A leucine on a helical surface, flanked in sequence by a phenylalanine and a lysine, marks the site examined here on antibiotic biosynthesis monooxygenase from Bacteroidota. The binder is a helical minibinder of 87 residues. All structures and binding effects are computed, not measured.

Target sequence: MLIRIAEVEIAADYLNAYKKILQEEAEATVRLEPGVITIFPMYQKENLNHIRILEIYANQEAYAAHLKTPHFLKYKTSTQKMVKSLKLVDMQALDADLMNKIFLKLKL

Starting binder sequence: QSGDFSAEGLSDDEIADIFSNLFDGDPEIAREQREFLRENPDLSVEEQFRRFFREVMGDGLDEELLDLLMENLREQVEEKLRRKRRR

Here is the predicted structure of the unmutated complex.
Amino acid sequence: MLIRIAEVEIAADYLNAYKKILQEEAEATVRLEPGVITIFPMYQKENLNHIRILEIYANQEAYAAHLKTPHFLKYKTSTQKMVKSLKLVDMQALDADLMNKIFLKLKL
Amino acid sequence: QSGDFSAEGLSDDEIADIFSNLFDGDPEIAREQREFLRENPDLSVEEQFRRFFREVMGDGLDEELLDLLMENLREQVEEKLRRKRRR
Repeated sequence: MLIRIAEVEIAADYLNAYKKILQEEAEATVRLEPGVITIFPMYQKENLNHIRILEIYANQEAYAAHLKTPHFLKYKTSTQKMVKSLKLVDMQALDADLMNKIFLKLKL
Repeated sequence: QSGDFSAEGLSDDEIADIFSNLFDGDPEIAREQREFLRENPDLSVEEQFRRFFREVMGDGLDEELLDLLMENLREQVEEKLRRKRRR
């Protein structure tokens, strides 16, 4: 299981357009790629242009396939001028088994 | 067949960096792309990019997406060249 947080800073003039495009990308990823467990976009409440995206892939092969999808590349090309900075922070789960219990709480 | 897209003035490393940025700078994709460039030295940079996208994406690539990707790369190359000339 691969876990990452994308730290994204968006130019203020593009924030609404970027969020719409990101929502569409995240939806397509979750729907079309069973190897992508989550793409979960968030933003800082006190700095709205500071985006955080929780990314969880089943394995390295699922991640490599994700980068090559049409919907990911459409997102990258459409948003490249909107992004002031991007940092991809690799993460490790403290307790990966807890994730199954967390997702069971979201059923319905 | 036009040679309208030019990367003259950029090193192979600079060209590879521009290309890999579309893939979040993934080191494995960057490695694959450098290998592809090395194996196809007779192609123009534009044709090298087109072939690599087809190789990497296979049936997931349509002409509209390819045109979008190529236009994005053209803009990045032009921006990089502008920065080098300004100093």

That leucine, target Leu73, meets binder Phe23, Met57 and Leu69, while target Leu67 meets binder Phe23, Asp26 and Ile29. Binder Asp24 and Glu75 form salt bridges with target Lys76 and Lys81, respectively. Each variant is made from, and compared with, the parent sequence, meaning the best binder so far.

The binder with p.Asp24Ser and p.Leu65Ile is predicted to underperform the parent sequence by a wide margin. In the parent, loop residue Asp24 supplements its salt bridge by lying against target Phe72 and Leu88, and Leu65 in helix 4 rests on target Pro70 and Lys74. The variant cannot be placed reliably on the target, and either the lost charge or the altered branching could be responsible.

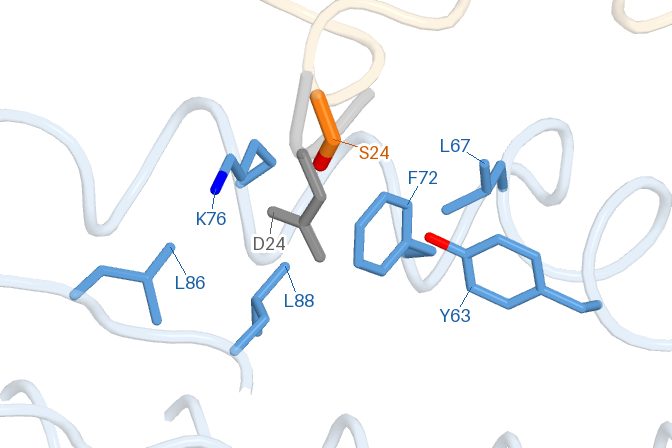
The p.Asp24Ser site is shown with the old side chain in gray, the new in orange, and target residues including Phe72, Lys76 and Leu88 in blue. Only one of the repeated predictions is pictured each time, with dashes for its possible hydrogen bonds; only those that persist from model to model count as bonds in the text.

Under p.Met57Tyr, the interface is expected to become weaker. Met57, in binder helix 3, leans on target Leu73, whereas the tyrosine variant has no dependable binding geometry. A rigid ring may fit poorly where a flexible nonpolar chain sits.

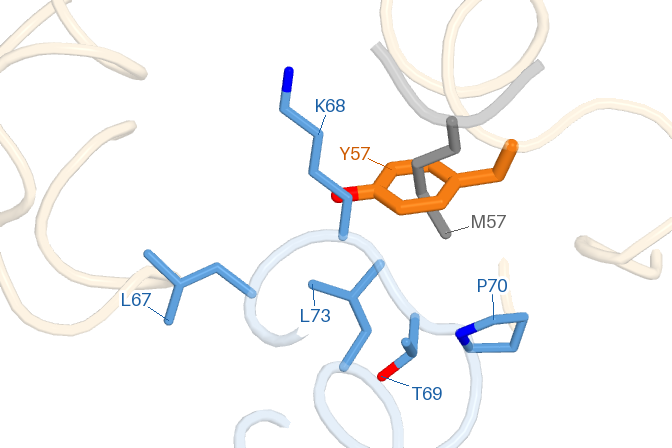
Mutation p.Met57Tyr is shown near target Leu67, Pro70 and Leu73.

If p.Asn21Ser and p.Gly60Tyr are introduced, predicted binding stays about the same. Both original residues only graze the target. Ser21 in binder helix 1 now hydrogen bonds to target Gln80, and Tyr60 in a loop covers target Pro70, but binder Ile29 leaves target Leu67. These changes may offset each other, and neither mutation is kept.

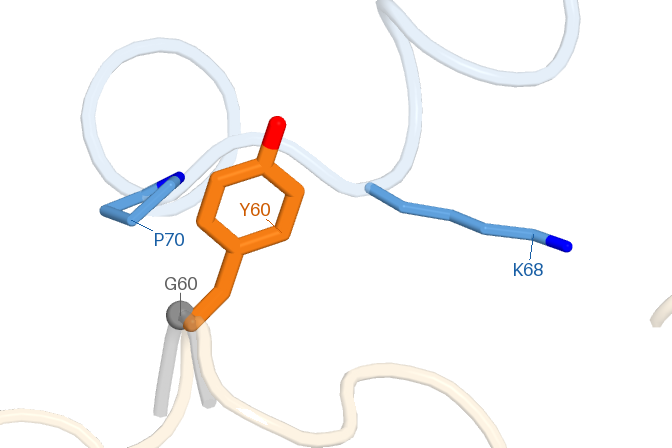
Mutation p.Gly60Tyr is shown with target Lys68 and Pro70.

The variant with p.Asp24Leu and p.Leu65Asn is compared with the parent sequence, and its modelled binding is judged far worse. No reliable complex emerges. Leucine cannot pair with the charge of target Lys76, and asparagine replaces nonpolar packing against target Pro70 and Lys74 with an amide, but the two effects cannot be separated.

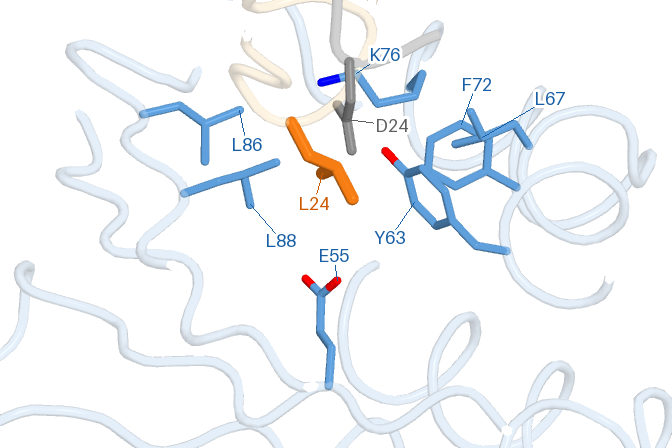
Mutation p.Asp24Leu appears beside target Phe72, Lys76 and Leu88.

With p.Asn72Ser on the binder, predicted binding is up. Asn72 in helix 4 contacts target Thr77 and hydrogen bonds to target Gln80. Serine preserves both interactions and adds a backbone hydrogen bond to Gln80, while binder Leu69 also reaches Thr77. The shorter polar side chain plausibly lets the helix settle closer. This variant becomes the parent sequence.

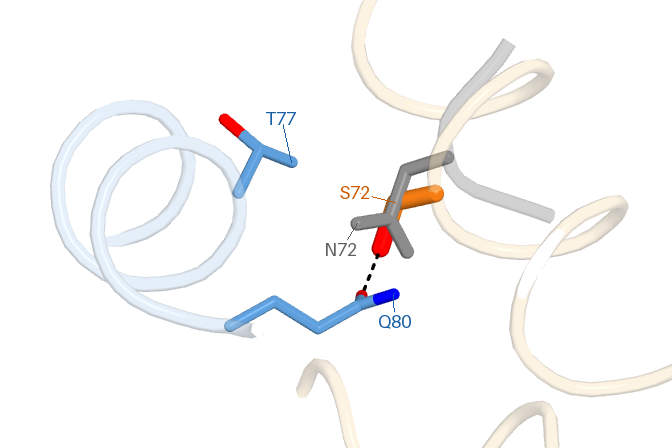
Mutation p.Asn72Ser is shown with target Thr77 and Gln80.

The binder with p.Leu22Trp and p.Leu65Phe is predicted to fall far short of the parent sequence. Leu22 in helix 1 only skims the target, whereas tryptophan presses against target Lys76 and Thr77 and hydrogen bonds to the latter. Binder Phe65 retains target Leu73 and Lys74 but trades Pro70 for Thr77. Meanwhile, binder Asp24, Leu69 and Ser72 lose their packing against target Phe72, Leu73 and Thr77, respectively, suggesting that the added bulk displaces neighbors.

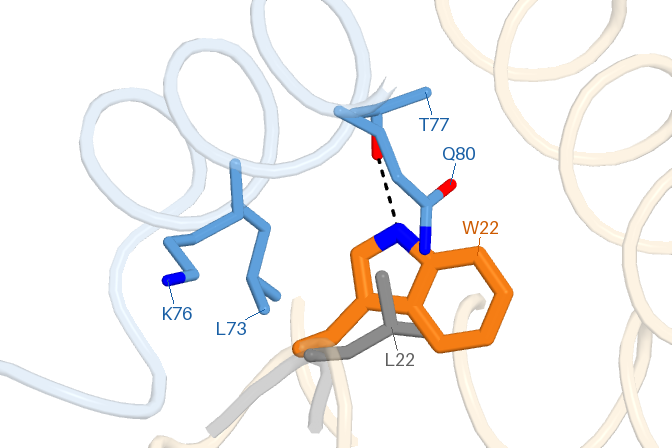
Mutation p.Leu22Trp appears with target Leu73, Lys76, Thr77 and Gln80.

Under p.Gly60Ala and p.Leu68Met, the modelled interface becomes stronger. Alanine gives the binder loop a methyl group to set against target Pro70, which glycine scarcely reaches. In helix 4, Leu68 only brushes target Thr77, while the longer methionine lies along target Lys74 and Thr77. Either gain in packing could account for the result, and both mutations are carried forward.

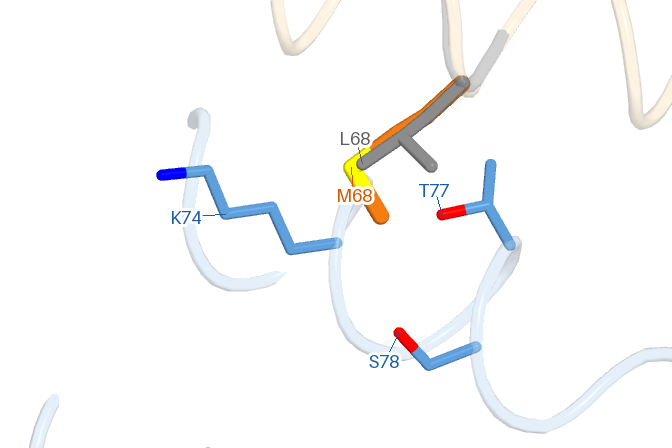
Mutation p.Leu68Met is shown near target Lys74, Thr77 and Ser78.

If the reversion p.Ser72Asn is introduced, binding is expected to weaken. Asparagine retains the contact with target Thr77 and a hydrogen bond to target Gln80, but the backbone hydrogen bond disappears. This supports the inference that the backbone bond contributes to serine's advantage.

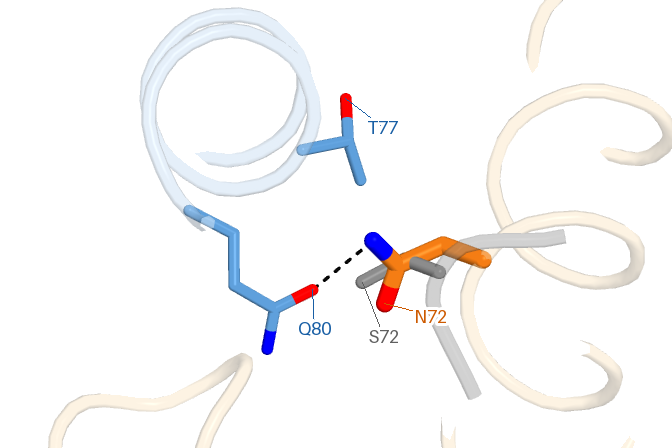
Mutation p.Ser72Asn appears beside target Thr77 and Gln80.

Set against the parent sequence, the variant with p.Leu22Gln and p.Asp24Leu is judged worse in computed binding. Binder Gln22 gains a hydrogen bond to target Thr77, and Leu24 touches target Leu67, Phe72, Lys76 and Leu88 but forfeits the salt bridge. Binder Leu69 also leaves target Leu73, and binder Ser72 loses its backbone bond to target Gln80. The losses apparently outweigh the gains.

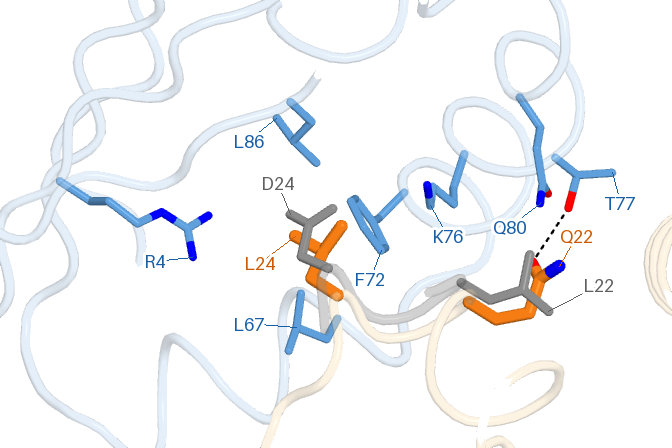
Mutations p.Leu22Gln and p.Asp24Leu are shown with target Phe72, Lys76, Thr77 and Gln80.

With p.Asp24Tyr on the binder, predicted binding is sharply down. The ring contacts target Phe72, Lys76, Leu86 and Leu88, but the salt bridge to Lys76 is gone. Elsewhere, binder Ile29 meets target Lys68, binder Glu32 forms a salt bridge with that lysine, and binder Met57 reaches target Pro70. Tyrosine may be too bulky here, and it supplies no replacement polar bond.

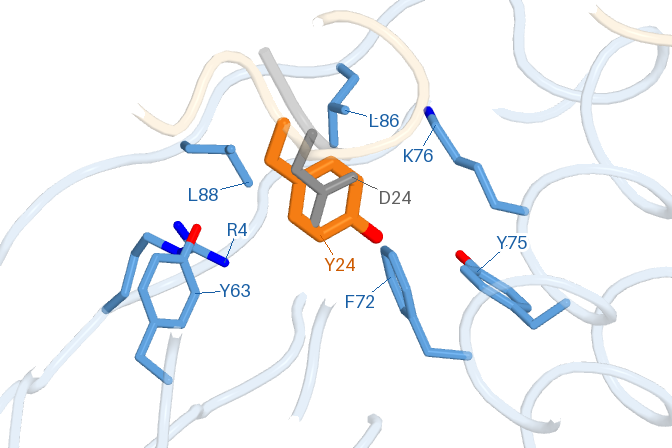
Mutation p.Asp24Tyr appears among target Phe72, Lys76, Leu86 and Leu88.

The binder with p.Asp24Gln is predicted to match the parent sequence. Glutamine keeps target Phe72 and Leu88, adds target Leu67, and replaces the salt bridge to target Lys76 with a hydrogen bond. Binder Ile29, Glu32 and Met57 gain the same contacts as with tyrosine, so the difference probably lies at position 24, where a neutral polar partner for the lysine seems sufficient. The parent retains Asp24.

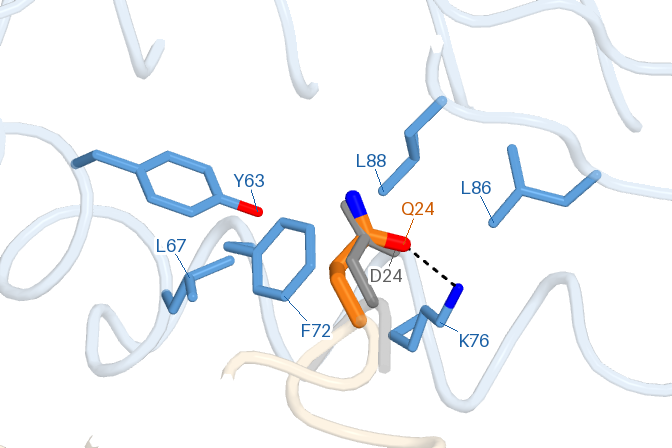
Mutation p.Asp24Gln is shown with target Leu67, Phe72, Lys76 and Leu88.

Under p.Ala30Ser and p.Ala60Asp, the computed interface becomes neither stronger nor weaker. Position 30 in binder helix 2 makes no persistent target contact with either residue, and aspartate rests on target Pro70 as alanine does. The extra contacts of binder Ile29, Glu32 and Met57 recur without evident benefit, and the parent is unchanged.

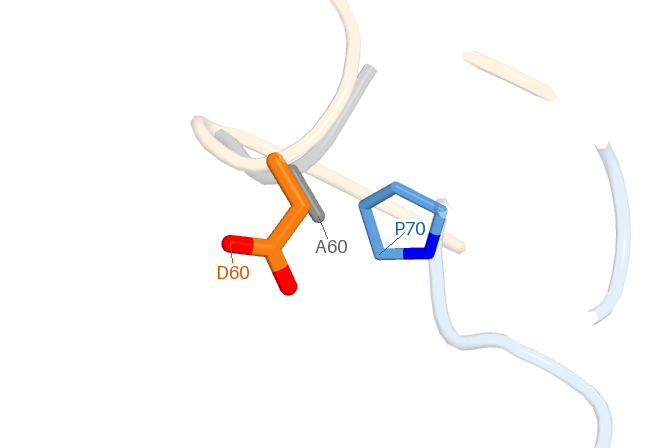
Mutation p.Ala60Asp appears next to target Pro70.

If p.Leu22Gln is introduced alone, binding is predicted to weaken. Like leucine, glutamine only skims target Phe72, Leu73, Lys76, Thr77 and Gln80. Binder Asp24 gains packing against target Lys76, but binder Ser72 again loses its backbone bond to target Gln80. Leu22 may therefore act indirectly, by helping to position helix 4.

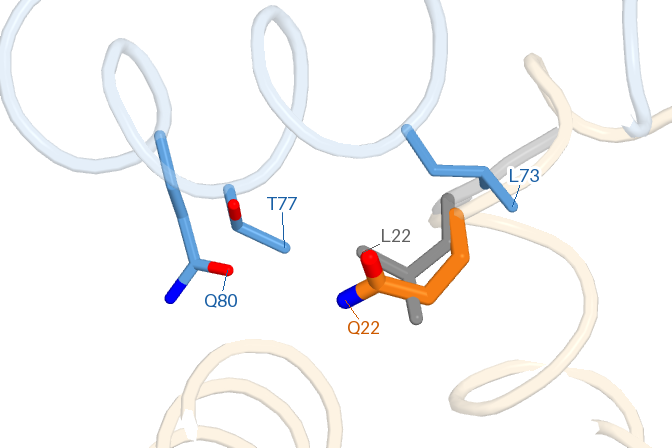
Mutation p.Leu22Gln is shown near target Leu73, Thr77 and Gln80.

The p.Leu69Tyr variant is weighed against the parent sequence, and its predicted binding is far worse. Leu69 in binder helix 4 sits against target Leu73, and with tyrosine no trustworthy arrangement is found. The larger, hydroxyl-bearing ring probably disrupts this close nonpolar fit.

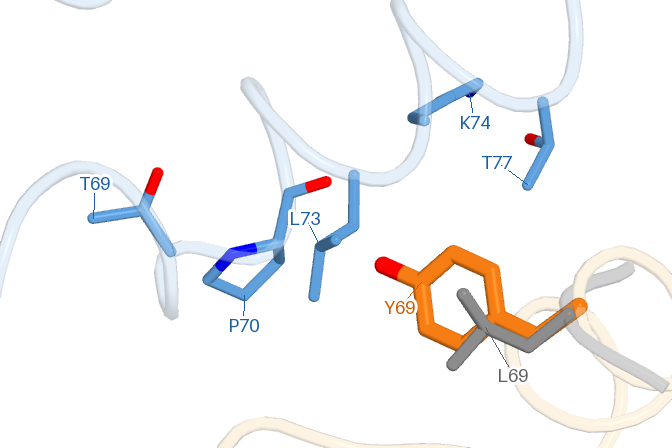
Mutation p.Leu69Tyr appears with target Pro70, Leu73, Lys74 and Thr77.

With p.Phe23Val on the binder, modelled binding is down. Phe23 in helix 1 spans target Leu67 and Leu73, whereas valine hardly reaches Leu67 and misses Leu73. It appears too short for this patch, and new contacts from binder Ile29 to target Lys68 and binder Met57 to target Pro70 do not compensate.

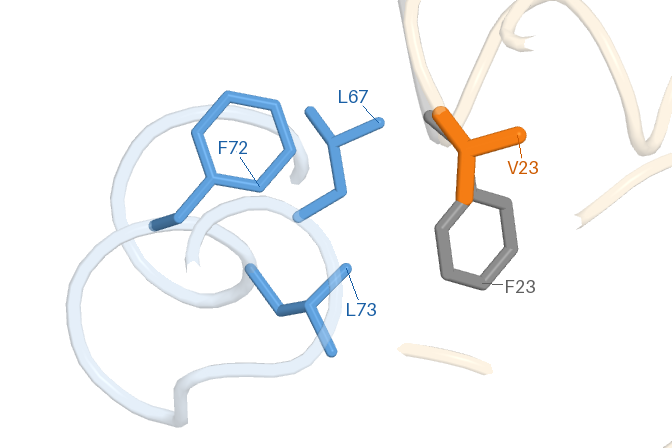
Mutation p.Phe23Val is shown with target Leu67, Phe72 and Leu73.

The binder with p.Gln76Gly is expected to perform about as well as the parent sequence. Gln76 in binder helix 4 lies against target Gln80 and hydrogen bonds to it. Glycine leaves only a marginal contact, while binder Met57 gains target Pro70. The glutamine side chain seems dispensable, although the mutation is not adopted.

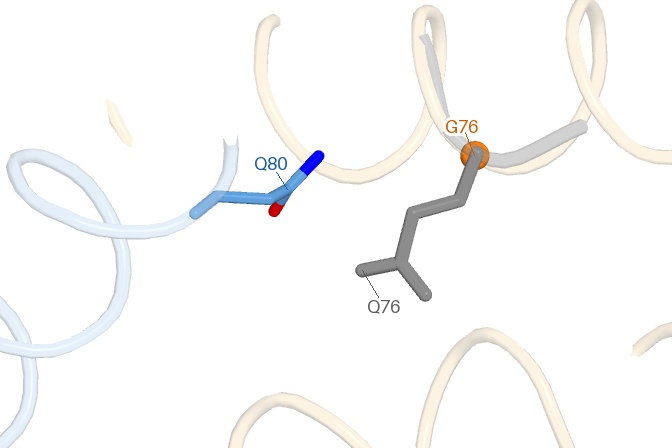
Mutation p.Gln76Gly appears beside target Gln80.

Under p.Val56Ile, the predicted interface becomes stronger. Val56 in binder helix 3 rests against target Lys68, yet isoleucine only grazes it, so the contacts do not explain the gain. The mutation joins the parent sequence.

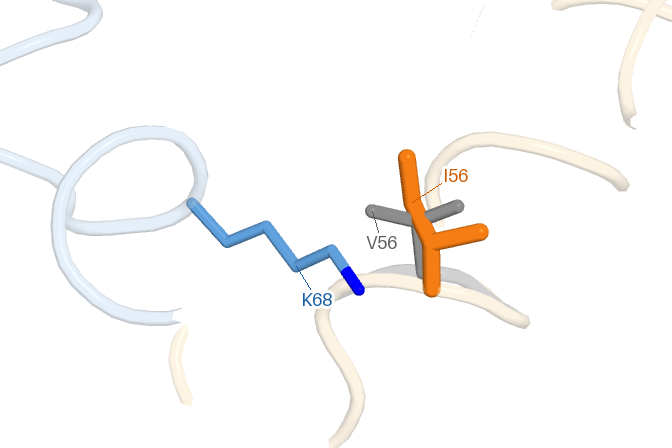
Mutation p.Val56Ile is shown with target Lys68.

If p.Met57Gln and p.Leu65Asp are introduced, predicted binding weakens greatly. The parent's Met57 covers target Leu73 and its Leu65 covers target Pro70 and Lys74, but the variant has no well-defined placement. Burying polar groups against these surfaces is probably costly, even with a lysine near the new aspartate, though neither mutation is tested alone.

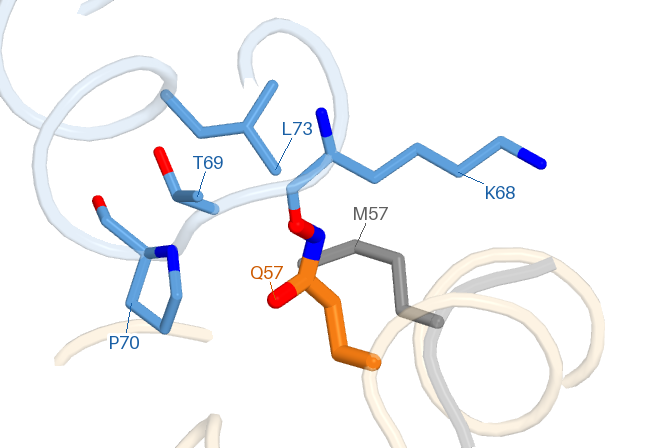
Mutation p.Met57Gln appears near target Lys68, Pro70 and Leu73.

The best design overall carries p.Val56Ile, p.Gly60Ala, p.Leu68Met and p.Asn72Ser. Its interface is confidently modelled, and it is predicted to bind far better than the starting design.

Final binder sequence: QSGDFSAEGLSDDEIADIFSNLFDGDPEIAREQREFLRENPDLSVEEQFRRFFREIMGDALDEELLDMLMESLREQVEEKLRRKRRR

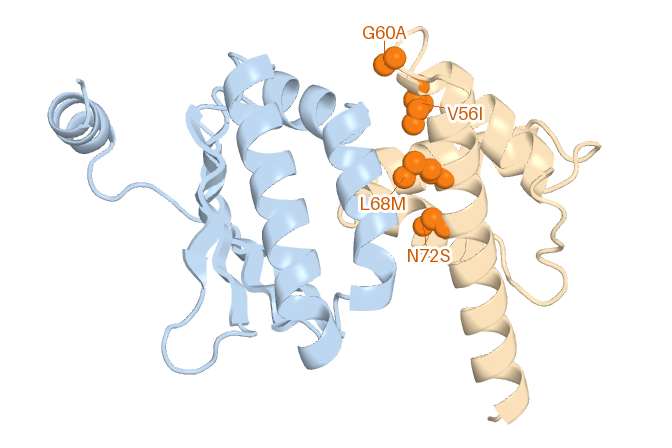
The final complex is shown with the target in pale blue, the binder in pale orange, and side chains that differ from the start as orange spheres.

Taken together, the predictions favor a nonpolar center in which binder Phe23, Met57 and Leu69 surround target Leu73, with Phe23 large enough to reach target Leu67 too. Binder Leu65 extends this surface to target Pro70 and Lys74. Every variant replacing it fares far worse, although each carries a second mutation. Binder Ala60 and Met68 are favored as a pair, and Leu22 and Ile56 are preferred despite little direct contact.

Around that center, the predictions favor a small polar serine at binder position 72, bonded to target Gln80, and aspartate or glutamine at binder position 24 as a partner for target Lys76. The salt bridge from binder Glu75 to target Lys81 persists but is untested, while binder positions 21, 30, 60 and 76 appear more permissive. The changes to avoid in the binder are tyrosine at 24, 57 or 69, a short side chain such as valine at 23, glutamine at 22 and, probably, polar residues at 57 and 65.